The starting design is a helical minibinder of 93 residues that rests its second and third helices against an antibiotic biosynthesis monooxygenase family protein from Pseudonocardiaceae. All structures and outcomes described here are computed predictions, and none has been measured.

Target sequence: MAAVRVVVNIHVKPGDEDALKEAWKSTYEWANAQRGCIQYELLQSTTTLSNFAMLEHWADEEVYEEHWEAERGREIPYAHLLDWGERLTGRDGVEFYEQKYYRQVDGRWQPVEEG

Starting binder sequence: QREKLKEMAKILEEMSKDFQQLYLVYQSAKYDVGQQKEDIPSPEMLQYVSDVHGYVKSFVESNIKPKGNKSKEDLEGLELFEKFEKLAKEVLS

Predicted complex (target, then binder):
Amino acid sequence: MAAVRVVVNIHVKPGDEDALKEAWKSTYEWANAQRGCIQYELLQSTTTLSNFAMLEHWADEEVYEEHWEAERGREIPYAHLLDWGERLTGRDGVEFYEQKYYRQVDGRWQPVEEG
Amino acid sequence: QREKLKEMAKILEEMSKDFQQLYLVYQSAKYDVGQQKEDIPSPEMLQYVSDVHGYVKSFVESNIKPKGNKSKEDLEGLELFEKFEKLAKEVLS
């Protein structure tokens, strides 16, 4: 079964950056307790402080679907802090990626086939 | 005007069932529309409606409309967006 990589680009209302980070803590605990969660993290842009990325890595599609079903029933504690202005095009939202794995061989990173 | 805002949030809920990319904007809209107590939207709410409409429109134009072979969910999404856009324009008029 293929791993699931999700990147969520979110934009926060100017001035609400610290409120977002505080509100997100419960989402961190909630998601990381779920079966198959490998990574569920929040990153803040250092060049535009109101821009954030959520990085999600799930072991396979089955555990991701379980997570999604749980999320659909959950009240999202930071949703009211999000900014949907023109810089927040639909292209910046939720995106699913092929997960690649790498290992070091003789000082160089090389891809590893997922098996 | 308040009823139109509520209907827009319900449409976003329906779209988010098939398009996970719209779930966060639905959650945002549910919250912000729920805070609107008056029938006449504030300038801030009007800007919010404009922003959300643009966001959803950009999603539809980038991820649904270009597909050559549209699924049943894609066609339903286009129909829902048409209703959503009509309400947004009425609120903003």
């Amino acid at each position: 079964m293929a791993a699931v990589r999700v990147v969520v680009n979110i934009h926060v209302k100017p001035g609400d950056e610290d409120a977002l980070k505080e509100a997100w803590k419960s989402t961190y605990e909630w998601a990381n307790a779920q079966r198959g969660c490998i990574q569920y993290e929040l990153l803040q842009s250092t060049t535009t402080l109101s821009n954030f990325a959520m990085l999600e890595h799930w072991a396979d599609e089955e555990v991701y679907e379980e997570h999604w079903e749980a999320e659909r029933g959950r009240e999202i504690p930071y949703a009211h802090l999000l900014d949907w202005g023109e810089r927040l095009t639909g292209r910046d939202g939720v995106e699913f990626y092929e997960q690649k794995y790498y290992r070091q061989v003789d000082g160089r990173w090389q891809p590893v086939e997922e098996g | 005007q308040r009823e139109k805002l509520k209907e827009m949030a319900k449409i976003l809920e329906e779209m988010s069932k098939d398009f996970q990319q719209l779930y966060l904007v639905y959650q945002s809209a549910k919250y912000d529309v729920g805070q609107q107590k008056e029938d006449i939207p504030s300038p801030e709410m009007l800007q919010y409606v404009s922003d959300v409409h643009g966001y959803v429109k950009s999603f539809v134009e980038s991820n649904i409309k270009p597909k050559g072979n549209k699924s049943k969910e894609d066609l339903e999404g286009l129909e829902l967006f048409e209703k959503f856009e009509k309400l947004a324009k009425e609120v903003l008029s």

On the binder's second helix, Gln20 hydrogen bonds to target Tyr64, while Tyr23 lies against target Trp68, Glu71, Arg72 and Ile76. Binder Leu24, Gln27, Ser28 and Tyr31 follow the target chain from Ile76 to Trp84. From the third helix, binder Asp51, Val52 and Tyr55 also meet target Trp84. This design serves as the initial running best.

The first candidate combines p.Gln27Arg and p.Phe59Leu, which in silico should lower affinity for the target sharply. Binder Gln27 originally touches target Ile76 and hydrogen bonds to its backbone, whereas Phe59, on the third helix, only grazes target Gly90. The variant cannot be placed reliably, so its contacts are unknown, and the starting design stays.

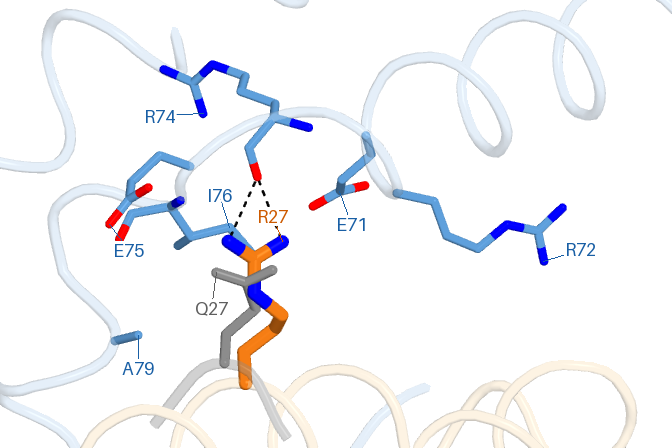
Binder mutation p.Gln27Arg beside target Arg74 and Ile76, with the old side chain gray, the new one orange and target residues blue. Each close-up shows one of several predicted models, with close polar atoms joined by dashes; the text follows the consensus of the predictions, so the two can differ.

The same positions next receive p.Gln27Glu and p.Phe59Gln, and predicted affinity is greatly diminished versus the running best. Again, no dependable binding arrangement emerges. Glutamate resembles glutamine in shape but lacks its hydrogen bond donor, which may matter beside the target backbone, although the mutation at binder position 59 could also contribute.

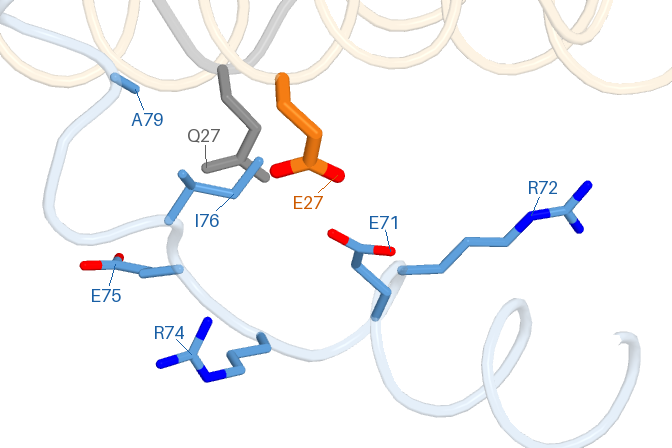
Binder mutation p.Gln27Glu near target Arg74, Glu75 and Ile76.

With p.Tyr23Phe and p.Ser62Arg, the modelled complex seems more tightly bound. Binder Phe23 gives up tyrosine's hydrogen bonds to the backbone of target Glu71, Arg72 and Arg74 but keeps the ring's packing. On the third helix, Arg62 forms a salt bridge with target Asp92, where serine had no lasting partner. Binder Leu24 also gains contact with target Tyr78, and binder Gln27 bonds to the backbone of target Arg74. Either mutation could account for the gain, and both enter the running best.

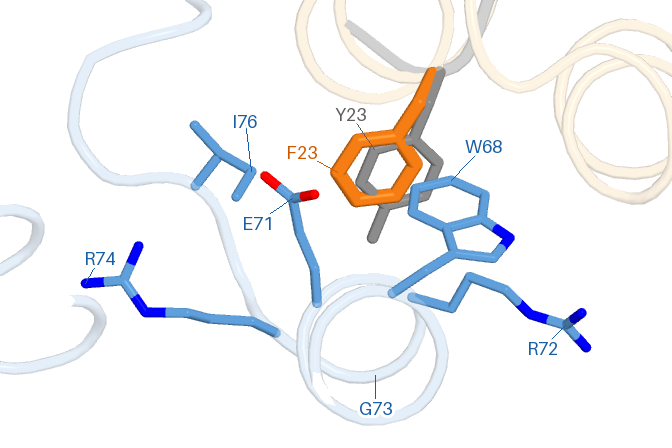
Binder mutation p.Tyr23Phe among target Trp68, Glu71, Arg72 and Ile76.

The p.Phe23His and p.Asp51Glu variant is expected to lose affinity and is set aside. Binder His23 gains a hydrogen bond to the backbone of target Glu71 but loses target Ile76, suggesting that a smaller, polar ring fills this site less well. Binder Glu51, like the aspartate before it, holds a negative charge near target Asp83.

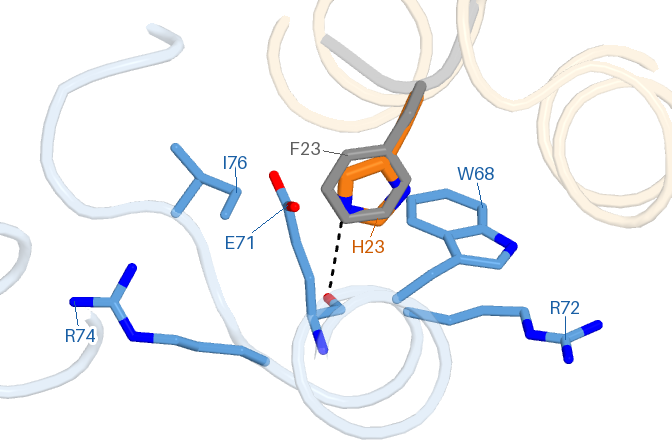
Binder mutation p.Phe23His with target Trp68, Glu71 and Ile76.

By computation, p.Phe23Leu with p.Tyr31Asp should lower affinity severely. The pair removes two aromatic rings, one from beside target Trp68 and the other from against target His80. Lost packing is a plausible cause, but the candidate's placement is too uncertain to show what replaces it.

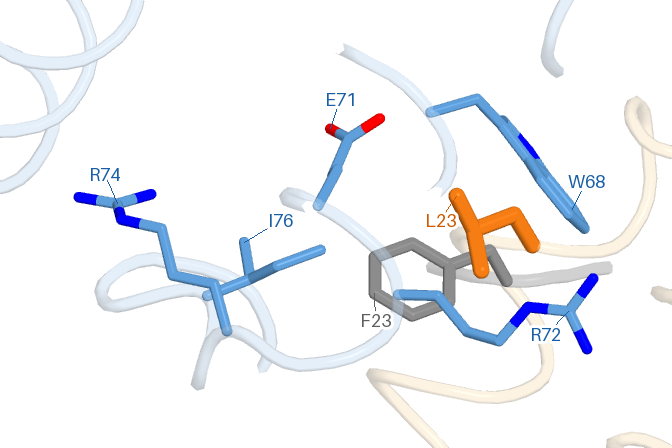
Binder mutation p.Phe23Leu near target Trp68, Arg72 and Ile76.

For p.Phe23Gln and p.Gln27Arg, computed affinity falls far below that of the running best. Binder Gln23 keeps none of the ring's stable contacts. Binder Arg27 still touches target Ile76, but bonds to the backbone of target Arg72 and Arg74 instead of Arg74 and Ile76, and binder Ser28 parts from target Ala79. The rearranged bonds apparently cannot offset the vacated aromatic site.

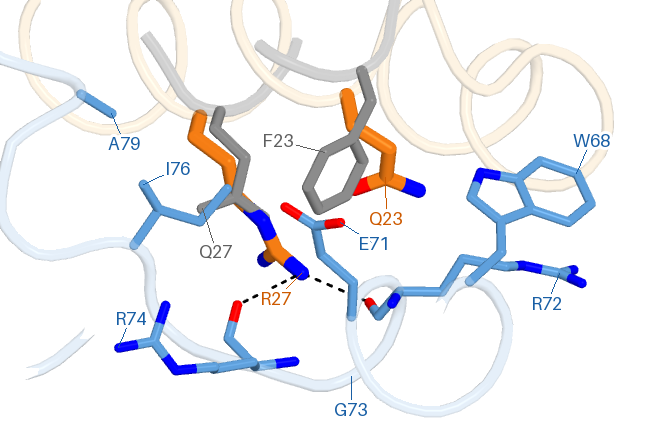
Binder mutations p.Gln27Arg and p.Phe23Gln beside target Trp68, Arg72, Arg74 and Ile76.

With p.Ser16Phe and p.Phe23Gln, the predicted complex seems more loosely bound. On the binder's first helix, Ser16 only brushes target Trp68, whereas Phe16 lies against both Trp68 and Arg72. Binder Gln23 here touches target Trp68 and Ile76 and hydrogen bonds to Glu71, but lacks the Arg72 contact, and binder Ser28 again loses target Ala79. The added ring may compensate for the missing one, but only in part.

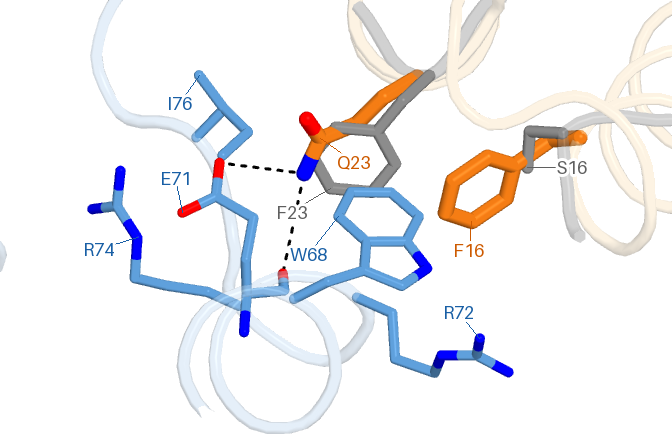
Binder mutations p.Phe23Gln and p.Ser16Phe around target Trp68, Glu71 and Arg72.

The candidate carrying p.Phe23Tyr and p.Val25Ile is predicted to lose affinity. Binder Tyr23 recovers its original hydrogen bonds to the target backbone, and Ile25, on the second helix, touches target Trp84 as valine did. The contacts do not explain the loss, though they show that added hydrogen bonds need not improve a design.

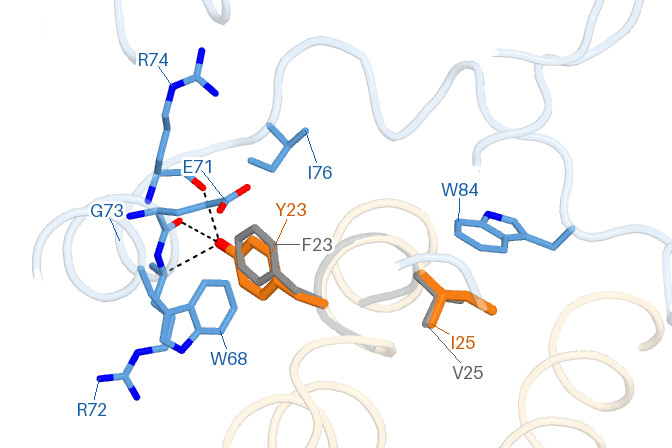
Binder mutations p.Phe23Tyr and p.Val25Ile with target Glu71, Arg72, Arg74 and Trp84.

In silico, p.Gln27Val and p.Ser58Tyr should reduce affinity greatly. Valine's side chain cannot reproduce the hydrogen bonds from binder Gln27 to target Arg74 and Ile76, while tyrosine adds bulk where the third helix just skims target Asp92. Either could be disruptive, but there is no trustworthy model of the complex to distinguish them.

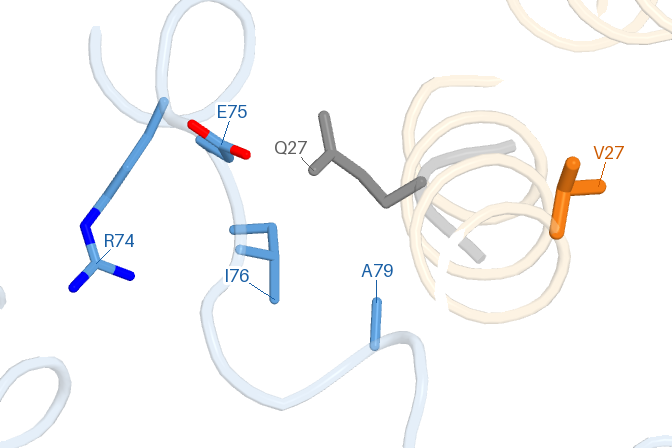
Binder mutation p.Gln27Val, superimposed on the earlier design's pose, near target Arg74 and Ile76.

After p.Ser28Val and p.Tyr48Phe, predicted affinity is diminished versus the running best. Binder Val28 adds contact with target Leu82 but forfeits serine's hydrogen bond to target Trp84. On the third helix, Phe48 meets that tryptophan more fully than tyrosine did, yet binder Val52 loses it, and binder Leu24 loses target Tyr78. These losses seem to outweigh any relief as binder Asp51 separates from target Asp83.

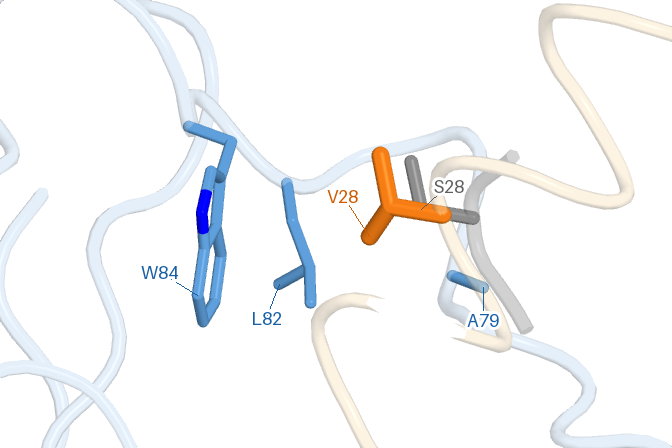
Binder mutation p.Ser28Val among target Ala79, Leu82 and Trp84.

With p.Ala9Val and p.Asp32His, the computed complex seems more tightly bound. Binder Asp32 had no persistent contact, but His32 lies against target His80 and hydrogen bonds to its backbone, extending the second helix's grip. Binder Gln21 gains contact with target Phe96, and binder Tyr55 bonds to the backbone of target Val94. Position 9, on the first helix, has no stable target contact with either side chain, so the histidine is the likelier contributor, though it is not tested alone. Both mutations join the running best.

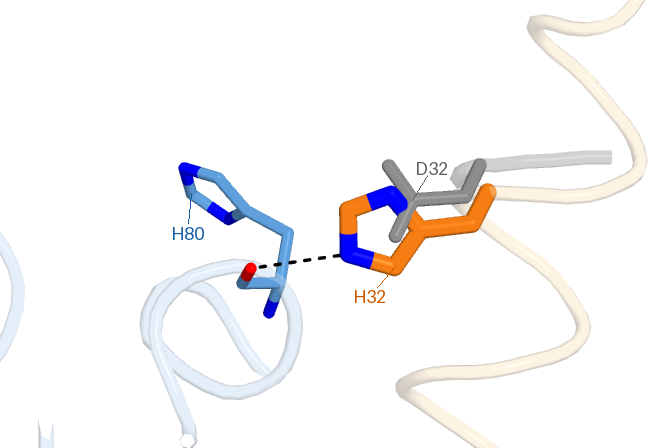
Binder mutation p.Asp32His beside target His80.

The p.Leu24Glu and p.Ser58Thr variant is expected to lose affinity relative to this new running best. Binder Glu24 keeps target Ile76 and Trp84 but loses Tyr78 and Leu82, consistent with a charge being poorly suited to hydrophobic surroundings. Binder Thr58 lacks the hydrogen bond that Ser58 now makes to target Asp92. The recently gained interactions with target Phe96 and Val94 also disappear.

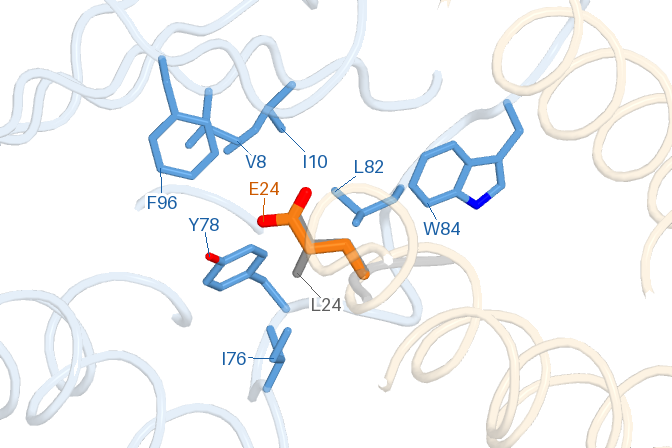
Binder mutation p.Leu24Glu among target Ile76, Tyr78, Leu82 and Trp84.

By calculation, p.Gln27Tyr and p.Ser28Lys should lower affinity steeply. Both put larger side chains where the binder hydrogen bonds to the target, at the backbone of Arg74 and Ile76 and at Trp84. Crowding is a reasonable guess, but the prediction offers no credible placement against which to check it.

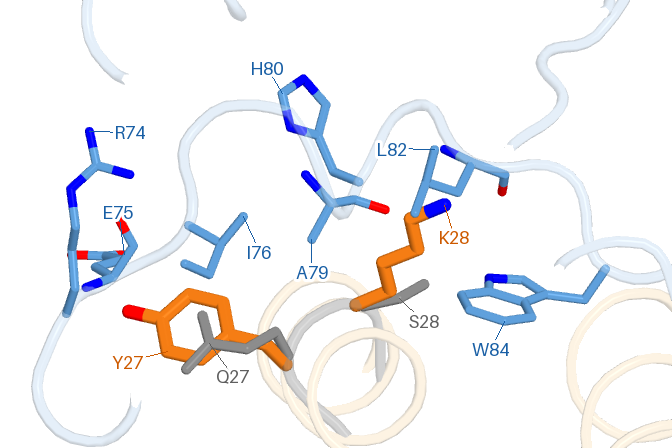
Binder mutations p.Gln27Tyr and p.Ser28Lys, overlaid on the earlier design's pose, near target Ile76, Ala79 and Trp84.

For p.Phe23Tyr with p.Leu24Phe, modelled affinity is greatly diminished versus the running best. Binder Phe24 reaches target Val8, Val94 and Phe96 but abandons Tyr78 and Trp84. Binder Tyr23 regains its backbone bonds, while Gln27 loses its bond to target Arg74 and His32 no longer rests against target His80. The bulkier pair may shift the helix enough to spoil its fit further along.

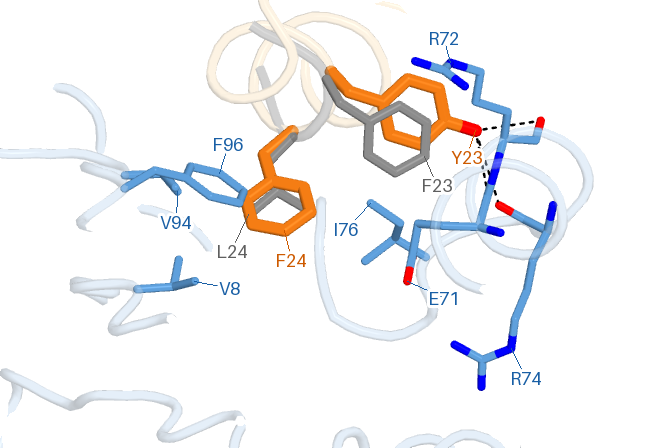
Binder mutations p.Leu24Phe and p.Phe23Tyr with target Val8, Arg74, Val94 and Phe96.

With p.Ser28Gln and p.Phe59Tyr, the predicted complex seems much more loosely bound. Binder Gln28 retains the hydrogen bond to target Trp84 and adds others to the backbone of target Ala79 and Leu82. Binder position 59 has no lasting contact before or after. However, binder Val52 loses target Trp84, and Tyr55 loses its bond to target Val94, so accommodating glutamine may come at the third helix's expense.

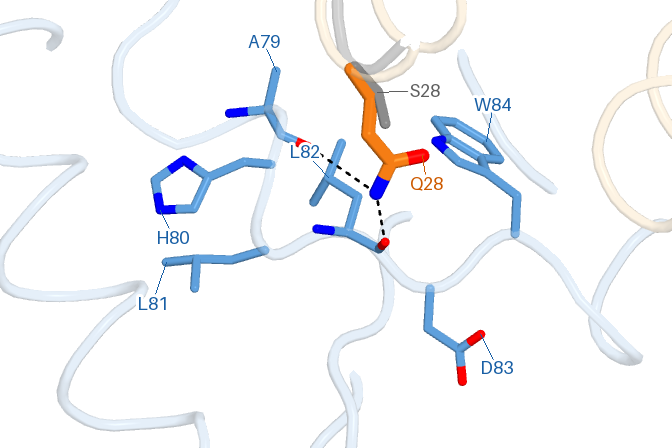
Binder mutation p.Ser28Gln near target Ala79, His80, Leu82 and Trp84.

The p.Leu24Lys and p.Asp51Glu variant is predicted to lose affinity. Binder Lys24 forms a salt bridge with target Glu71 and reaches Val8 and Met54, but leaves Ile76 and Trp84. Binder Glu51 pairs with target Lys13 yet remains near the like charge of target Asp83. The contact with target Phe96 and the bond to target Val94 are lost too, and the salt bridges apparently do not repay these costs.

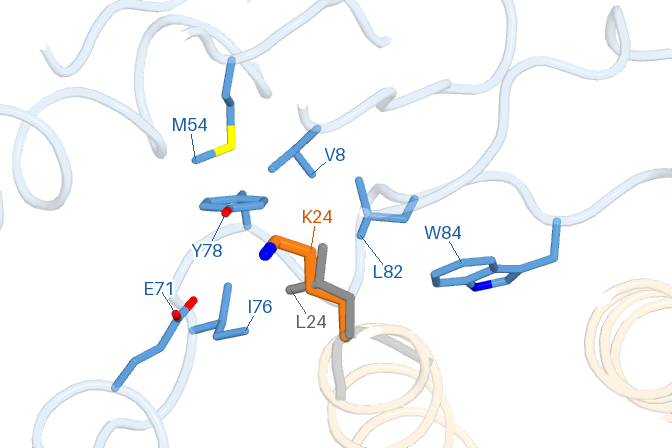
Binder mutation p.Leu24Lys among target Val8, Met54, Glu71, Ile76 and Trp84.

The best design overall carries p.Ala9Val, p.Tyr23Phe, p.Asp32His and p.Ser62Arg. It is predicted to bind far better than the starting design, and its interface is modelled with confidence.

Final binder sequence: QREKLKEMVKILEEMSKDFQQLFLVYQSAKYHVGQQKEDIPSPEMLQYVSDVHGYVKSFVERNIKPKGNKSKEDLEGLELFEKFEKLAKEVLS

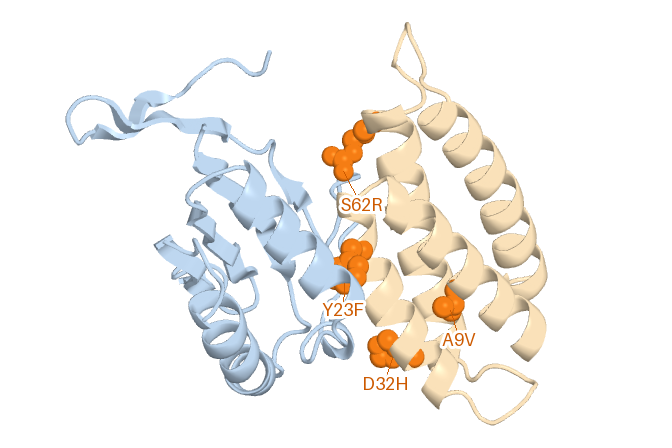
The whole final complex, with the target pale blue, the binder pale orange and side chains that differ from the start as orange spheres.

Because the mutations come in pairs, the preferences of individual positions remain inferences. Along the binder's second helix, the predictions favor phenylalanine at 23 against target Trp68 and Ile76, and leucine at 24 among target Ile76, Tyr78, Leu82 and Trp84. They favor glutamine at 27 to bond with the target's loop backbone, a small serine at 28 to bond with target Trp84, and histidine at 32, joining Tyr31 against target His80. Binder Val25, Val52 and Tyr55 supply hydrophobic cover for target Trp84, while Ser58 and Arg62 offer a hydroxyl and a positive charge to target Asp92. Binder Gln20 and Gln21 meet target Tyr64 and Phe96, respectively, though alternatives there are untested.

The predictions disfavor candidates that replace binder Gln27, enlarge Ser28, put a charge or an aromatic ring at 24, or exchange Phe23 for a polar or aliphatic residue. On this target, they favor adding polar contacts from previously unengaged positions while leaving the central packing intact.